Biochemist: Which surface does this antibody Fv cover on our target, a DUF2922 domain-containing protein from Bombilactobacillus?

The target sequence is MRVLQLGFKTQSGKKRSLSLKYIDQNLDAATVLQQMQAIAAAKLFVKNNEEIYFEPVSAKYVETKEVPLF

The starting Fv is VH: EVQLVESGGGLVQPGGSLRLSCAASGYTISSYFLHWVRQAPGKGLEWIGGILPGLSFSIFSPKFKGRFTISADTSKNTAYLQMNSLRAEDTAVYYCARLDGYSAYDYWGQGTLVTVSS VL: DIQMTQSPSSLSASVGDRVTITCRASSSIRREHFHWYQQKPGKAPKLLIYSASNLESGVPSRFSGSRSGTDFTLTISSLQPEDFATYYCQQLYSGVTFGQGTKVEIK

Here is the predicted structure of the unmutated complex.
Amino acid sequence: MRVLQLGFKTQSGKKRSLSLKYIDQNLDAATVLQQMQAIAAAKLFVKNNEEIYFEPVSAKYVETKEVPLF
Amino acid sequence: EVQLVESGGGLVQPGGSLRLSCAASGYTISSYFLHWVRQAPGKGLEWIGGILPGLSFSIFSPKFKGRFTISADTSKNTAYLQMNSLRAEDTAVYYCARLDGYSAYDYWGQGTLVTVSS
Amino acid sequence: DIQMTQSPSSLSASVGDRVTITCRASSSIRREHFHWYQQKPGKAPKLLIYSASNLESGVPSRFSGSRSGTDFTLTISSLQPEDFATYYCQQLYSGVTFGQGTKVEIK
């Protein structure tokens, strides 16, 4: 199962990520950036008196593989 | 010109379900949050939740989480509000609204009336 | 959640009057997370003022907004007959909540 991990800089300059599960398509970079810009513009995501999804900085798909030894 | 048109409202019995549609024209819904807001007769405005259709990313007021879901079909430029386990207090006009770049609702639909009554 | 308390709940005024509506937030919020809407009977709400003080396109200049601390103010400098409506404030700093509304009636 792939997770789309969206990296943001917070309003105070810290790193924060938003992880989305159950994305059923491989989205291209331009599309993901456009969507991250919409998240930042929404200004709905405030924690500890700052916007936490303030500036898009990275995006990646993350997969976890388990290899049993026994 | 940007337009939003809600549909699917009507009379439903308590415990029932209903799906509302918000058909958008004049812009592509995938790039903007679209929110649902309701207004009980003679009452104020109440936020339900929203969706960013391009990522299928939805958010909800805690009051409605678990009973209502929000989805979108970008190929039809349409968002949906699925309402389950309806109660009399869910009787309201339901609006969809687009969130602009300043986090304000710059376009609203005309609303669709949902009446929950035995 | 942040509660938004509007005052007054309703008012009656004459054409030409200065009208002031106040919305108090239960805790501190930033200007960019605060908006005003106008709703006429039987119609959807319409954005009036965004980010506390910026007029939406097509809104007459008699409308203005300001903030002092946790108090947000909507002012109509010279009330017109078409300003008969209910006015709602909105915050989206912590969830999304609206004030209970202020109904403005023309004498």

Structural biologist: A helix including Q35, I39 and A42, the following loop from K43 to E51, and strand residues L18 and L20. Binder residues carry H: or L: for heavy or light chain, numbered sequentially along each; target residues have no prefix. Every structure and binding outcome here is a computer prediction, not a measurement.

Biochemist: Can I order S to N at position H:31 with L to F at H:55 without losing binding?

Structural biologist: No, predicted binding drops. H:N31 adds a hydrogen bond to Q35, and H:F55 reaches beyond L20 and Q35 into a hydrophobic patch including L6 and I23. H:H35 loses L44, but the contacts don't readily explain the drop.

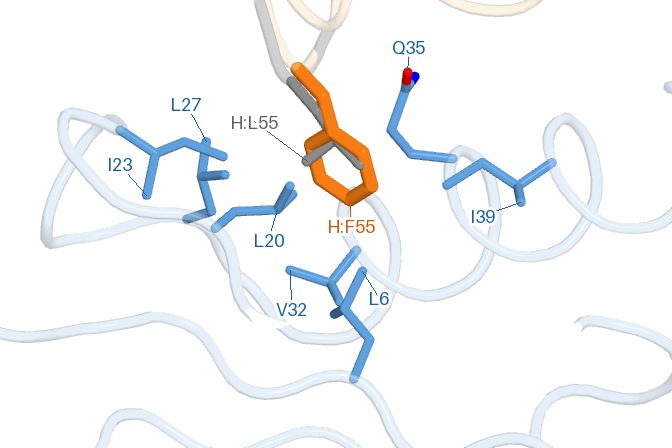
L to F at H:55 near L6, L20, I23 and Q35, with the old side chain gray, the new orange and target residues blue. In every panel, a dashed line is a polar contact in that particular model; the discussion ignores those that don't recur across predictions.

Biochemist: F to Y at H:57, I to H at H:59 and H to W at L:33: good idea or bad?

Structural biologist: Bad; predicted binding falls sharply, with no reliable placement on the target. In the parent sequence, H:F57 lies against L18, L20, I39 and F45, and H:I59 against F45. Polar groups may suit that greasy surface poorly, or tryptophan may disrupt L:H33's hydrogen bond to the K43 backbone.

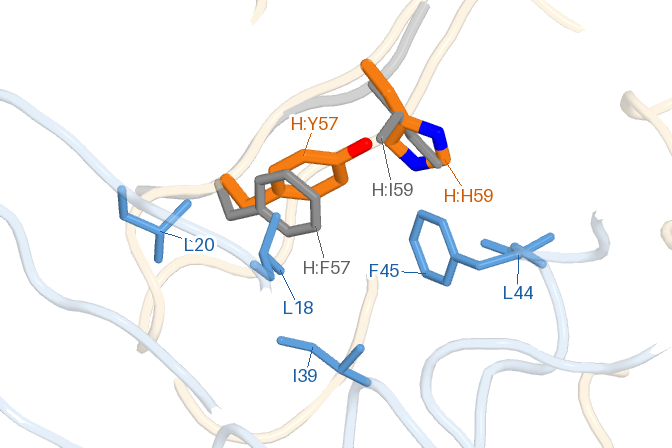
F to Y at H:57 and I to H at H:59, overlaid on the parent pose near L18, I39 and F45.

Biochemist: How would you categorise R to L at L:30 with H to N at L:33?

Structural biologist: Strongly affinity-reducing in the prediction, which finds no convincing complex. L:R30 originally hydrogen-bonds to Q11 and the N49 backbone, which leucine's side chain cannot do. Asparagine may be too short to replace L:H33 against K43 and E51.

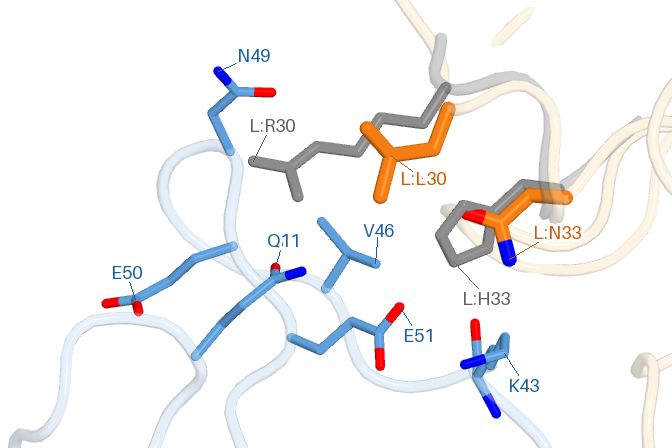
R to L at L:30 and H to N at L:33, superposed on the parent pose near Q11, K43, N49 and E51.

Biochemist: Should I expect S to D at H:30, F to Y at H:33 and L to F at H:52 to change binding?

Structural biologist: Yes, much for the worse computationally; the docking becomes uncertain. The parent's H:S30 backbone bonds to Q35, while H:F33 and H:L52 share I39 on the helix. Larger side chains might crowd that fit.

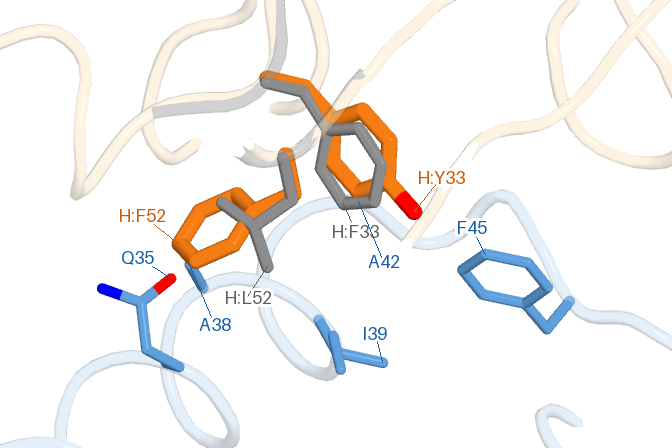
F to Y at H:33 and L to F at H:52, overlaid on the parent pose near A38, I39 and F45.

Biochemist: Does G to L at H:101 with S to T at H:103 destabilise the association?

Structural biologist: Yes, the modelled association weakens. H:L101 only grazes A41, as glycine does. H:T103 rests against A42 and K43 but loses serine's hydrogen bonds to the A41 and A42 backbone, perhaps because its extra methyl gets in the way.

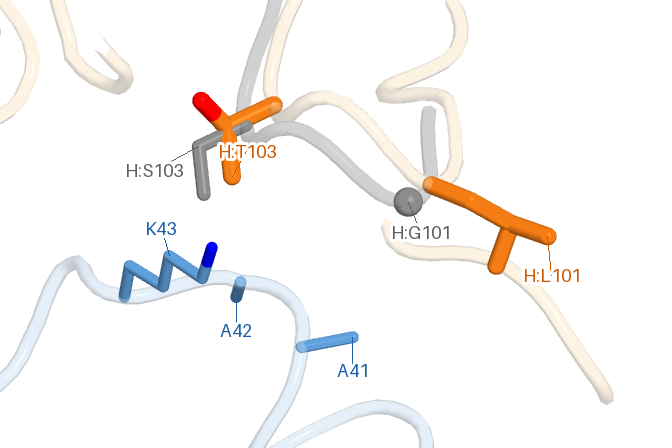
G to L at H:101 and S to T at H:103 beside A41, A42 and K43.

Biochemist: Is it safe to order L to R at H:52, D to F at H:100 and E to I at L:32?

Structural biologist: No, expected binding plummets, and no trustworthy arrangement emerges. Arginine brings charge where H:L52 meets A38 and I39, a plausible cost. H:D100 hardly reaches A41, and replacing L:E32 removes a possible repulsion with E51 but alters a K43 contact.

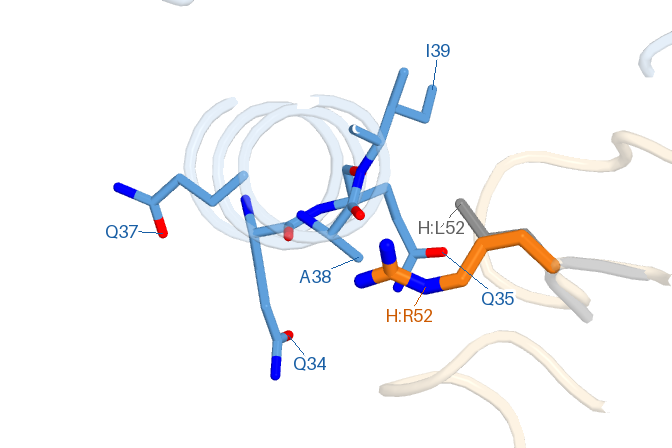
L to R at H:52, placed on the parent pose near Q35, A38 and I39.

Biochemist: S to L at H:103 with L to V at L:92: good or bad for binding?

Structural biologist: Very bad, by prediction; the mutant has no dependable binding mode. Leucine cannot make H:S103's side-chain hydrogen bonds and may be too bulky there. Valine shortens L:L92, which touches K43 and L44.

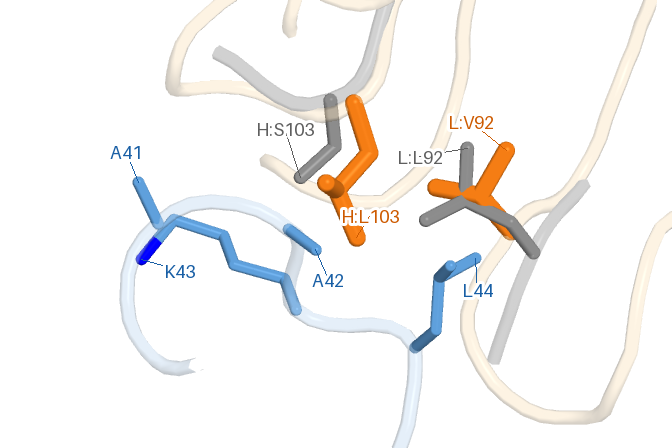
S to L at H:103 and L to V at L:92, overlaid on the parent pose near A41 through L44.

Biochemist: Categorise L to T at L:92 with Y to F at L:93.

Structural biologist: Affinity-enhancing, as predicted, so this becomes the parent sequence. L:T92 keeps L44 but releases K43. L:F93 still lies against V46 and N49, without tyrosine's hydrogen bond to N49, and H:H35 loses L44. That hydroxyl seems dispensable, though lost contacts don't explain a gain.

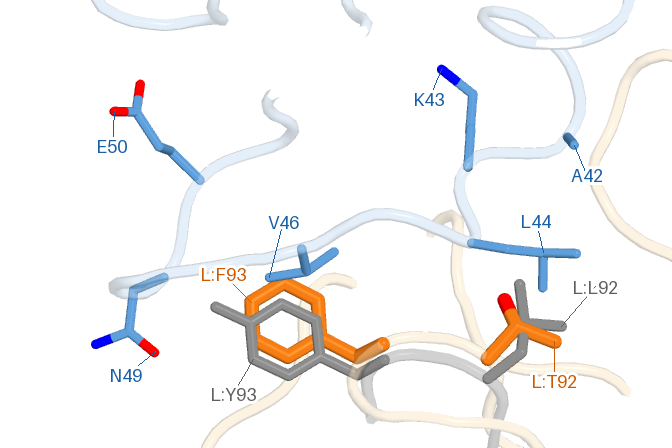
L to T at L:92 and Y to F at L:93 near K43, L44, V46 and N49.

Biochemist: Will F to L at H:57 with S to G at L:94 leave binding intact?

Structural biologist: No, computed binding is far worse, with no credible docking. L:S94 has no stable contact to lose, so I suspect the missing H:57 ring, which spans the strand leucines, I39 and F45.

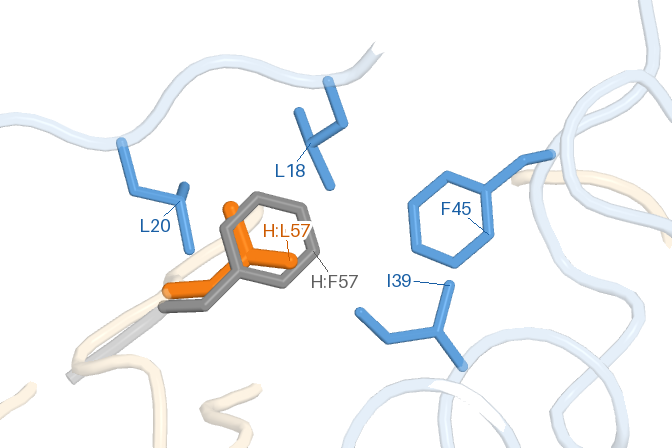
F to L at H:57, superposed on the parent pose near L18, L20, I39 and F45.

Biochemist: Do L to M at H:99, D to N at H:100 and S to G at H:103 make the complex less stable?

Structural biologist: No, predicted stability rises, and all three enter the parent sequence. H:M99 retains A42 and L44, while H:N100 makes no lasting contact. H:G103 trades serine's A42 bond and K43 contact for a backbone-to-backbone bond with A41, and H:S31 gains a backbone bond to Q34. Glycine may permit a closer approach, though its contribution isn't isolated.

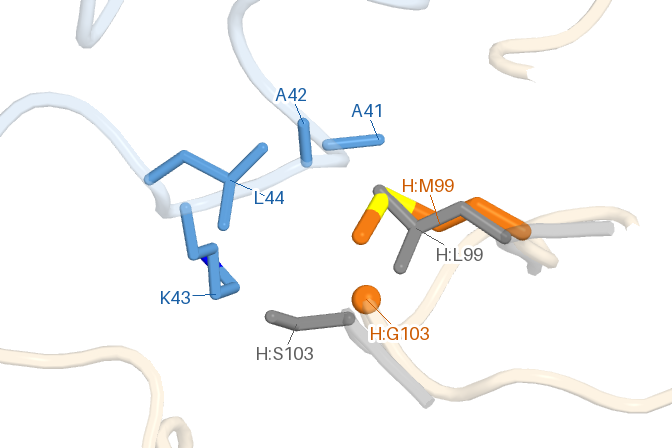
L to M at H:99 and S to G at H:103 beside A41, A42 and L44.

Biochemist: Can I order F to L at H:57 with G to L at H:101 without worrying?

Structural biologist: No, binding likely drops in the model. H:L101 now nestles against A41, but H:L57 keeps only I39, losing L18, L20 and F45. Leucine seems too small to bridge that surface.

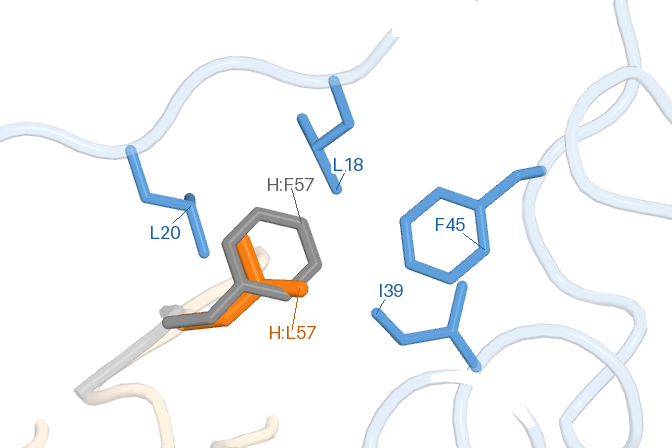
F to L at H:57 near L18, L20, I39 and F45.

Biochemist: G to L at H:54 and S to G at L:94: good idea?

Structural biologist: Good idea; predicted affinity rises, giving a new parent sequence. H:L54 leans on L27 and Q35, which glycine merely brushes, and L:G94 forms a backbone-to-backbone bond with L44. These gains apparently outweigh H:F57 losing L20 and L:R30 losing its bonds to Q11 and N49.

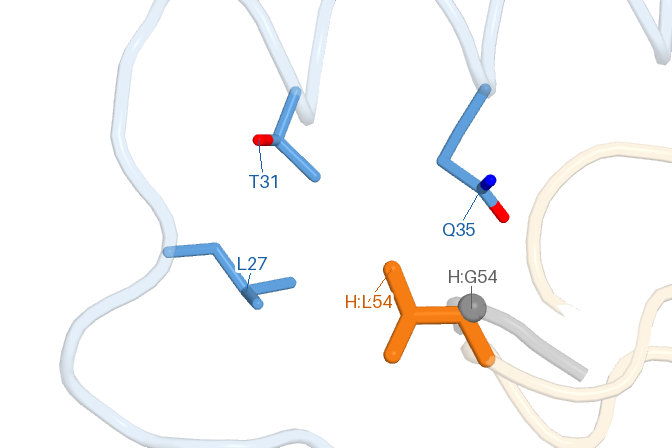
G to L at H:54 beside L27, T31 and Q35.

Biochemist: Which category fits S to D at H:31 with F to M at L:93?

Structural biologist: Affinity-reducing, the model says. H:D31 preserves the backbone bond to Q34. L:M93 holds V46 but loses N49, suggesting a flat ring covers this loop better, although the added charge could also matter.

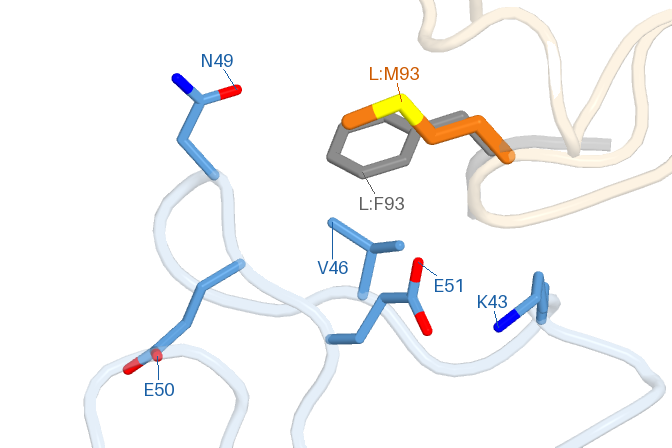
F to M at L:93 near V46 and N49.

Biochemist: Should S to P at H:30 with G to S at L:94 change binding?

Structural biologist: Yes, for the worse in the prediction. H:P30 keeps the backbone bond to Q35, but L:S94 loses the one to L44, even as L:R30's bonds return. Glycine's flexibility may enable the L44 bond, though proline could share the blame.

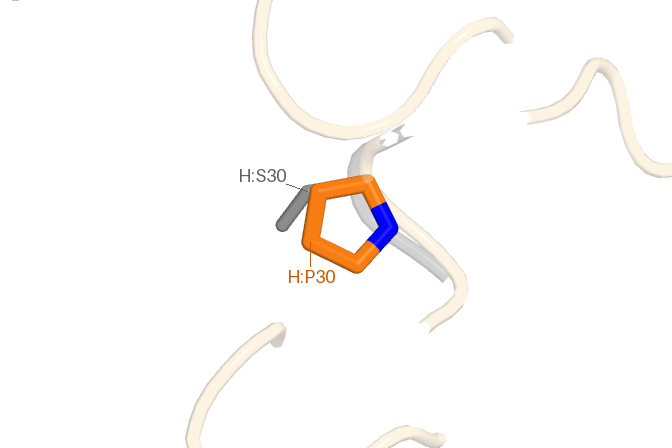
S to P at H:30, with no target residue near enough to show.

Biochemist: Does L to T at H:54 with H to E at L:33 loosen the association?

Structural biologist: Yes, the computed association is much weaker. H:T54 still meets L27 and Q35. L:E33 loses histidine's hydrogen bonds to E51 and the K43 backbone, and puts negative charge beside E51. That repulsion may explain why the backbone bonds from H:G103 and L:G94 also disappear.

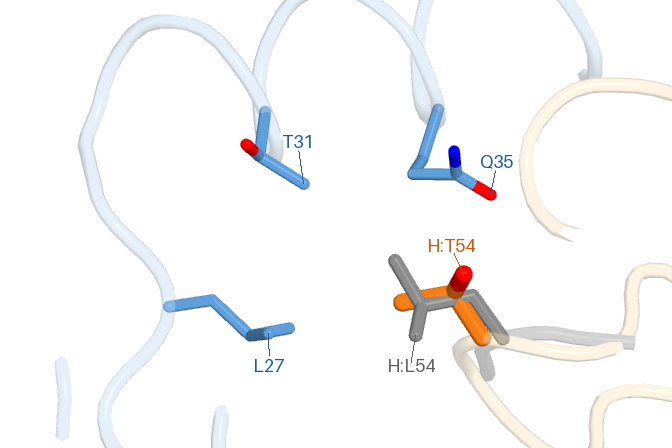
L to T at H:54 beside L27, T31 and Q35.

Biochemist: Can I safely order S to G at H:30, Y to L at H:32 and G to T at L:95?

Structural biologist: No, binding is predicted to decline. H:G30 retains the Q35 bond, H:32 has no persistent contact either way, and L:95 still only skims L44. Elsewhere, H:S31's bond to Q34 and H:I59's contact with L44 vanish while other contacts appear, so the cause is unclear.

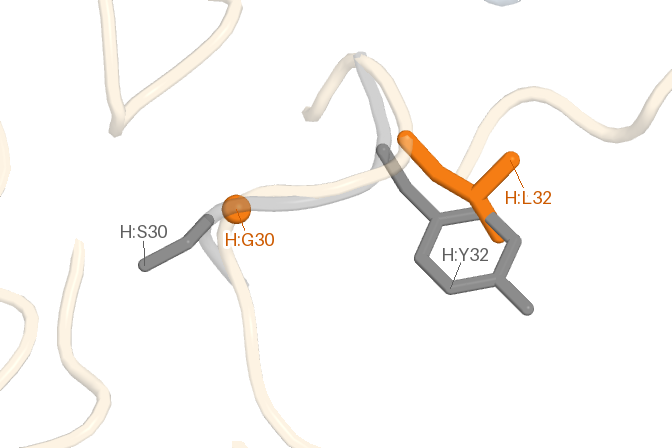
S to G at H:30 and Y to L at H:32, with no target residue within drawing range.

Biochemist: Which design comes out best, and what does this target want?

Structural biologist: The one carrying H:L54, H:M99, H:N100, H:G103, L:T92, L:F93 and L:G94, with a confidently modelled interface and far better predicted binding than the start.

Its sequence is VH: EVQLVESGGGLVQPGGSLRLSCAASGYTISSYFLHWVRQAPGKGLEWIGGILPLLSFSIFSPKFKGRFTISADTSKNTAYLQMNSLRAEDTAVYYCARMNGYGAYDYWGQGTLVTVSS VL: DIQMTQSPSSLSASVGDRVTITCRASSSIRREHFHWYQQKPGKAPKLLIYSASNLESGVPSRFSGSRSGTDFTLTISSLQPEDFATYYCQQTFGGVTFGQGTKVEIK

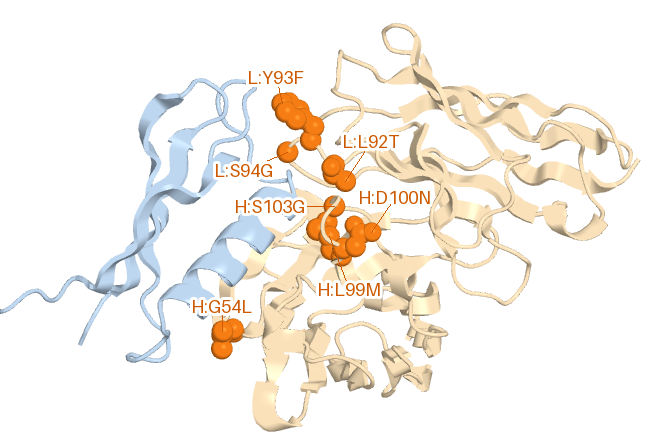
The whole final complex, with the target pale blue, the binder pale orange and changed side chains as orange spheres.

Structural biologist: The predictions favor hydrophobic cover for the helix and its neighbours: phenylalanines at H:33 and H:57 against I39 and F45, leucines at H:52, H:54 and H:55 around Q35, and H:I59 and H:M99 at L44 and A42. Along the loop, they favor histidine at L:33 for K43 and E51, and phenylalanine at L:93 over V46 and N49. Glycines at H:103 and L:94 suit backbone bonding to A41 and L44.

They argue against bulk at H:103, losing the H:57 ring, charge at H:52 and an acid at L:33. Since the mutations come in groups, each preference remains an inference.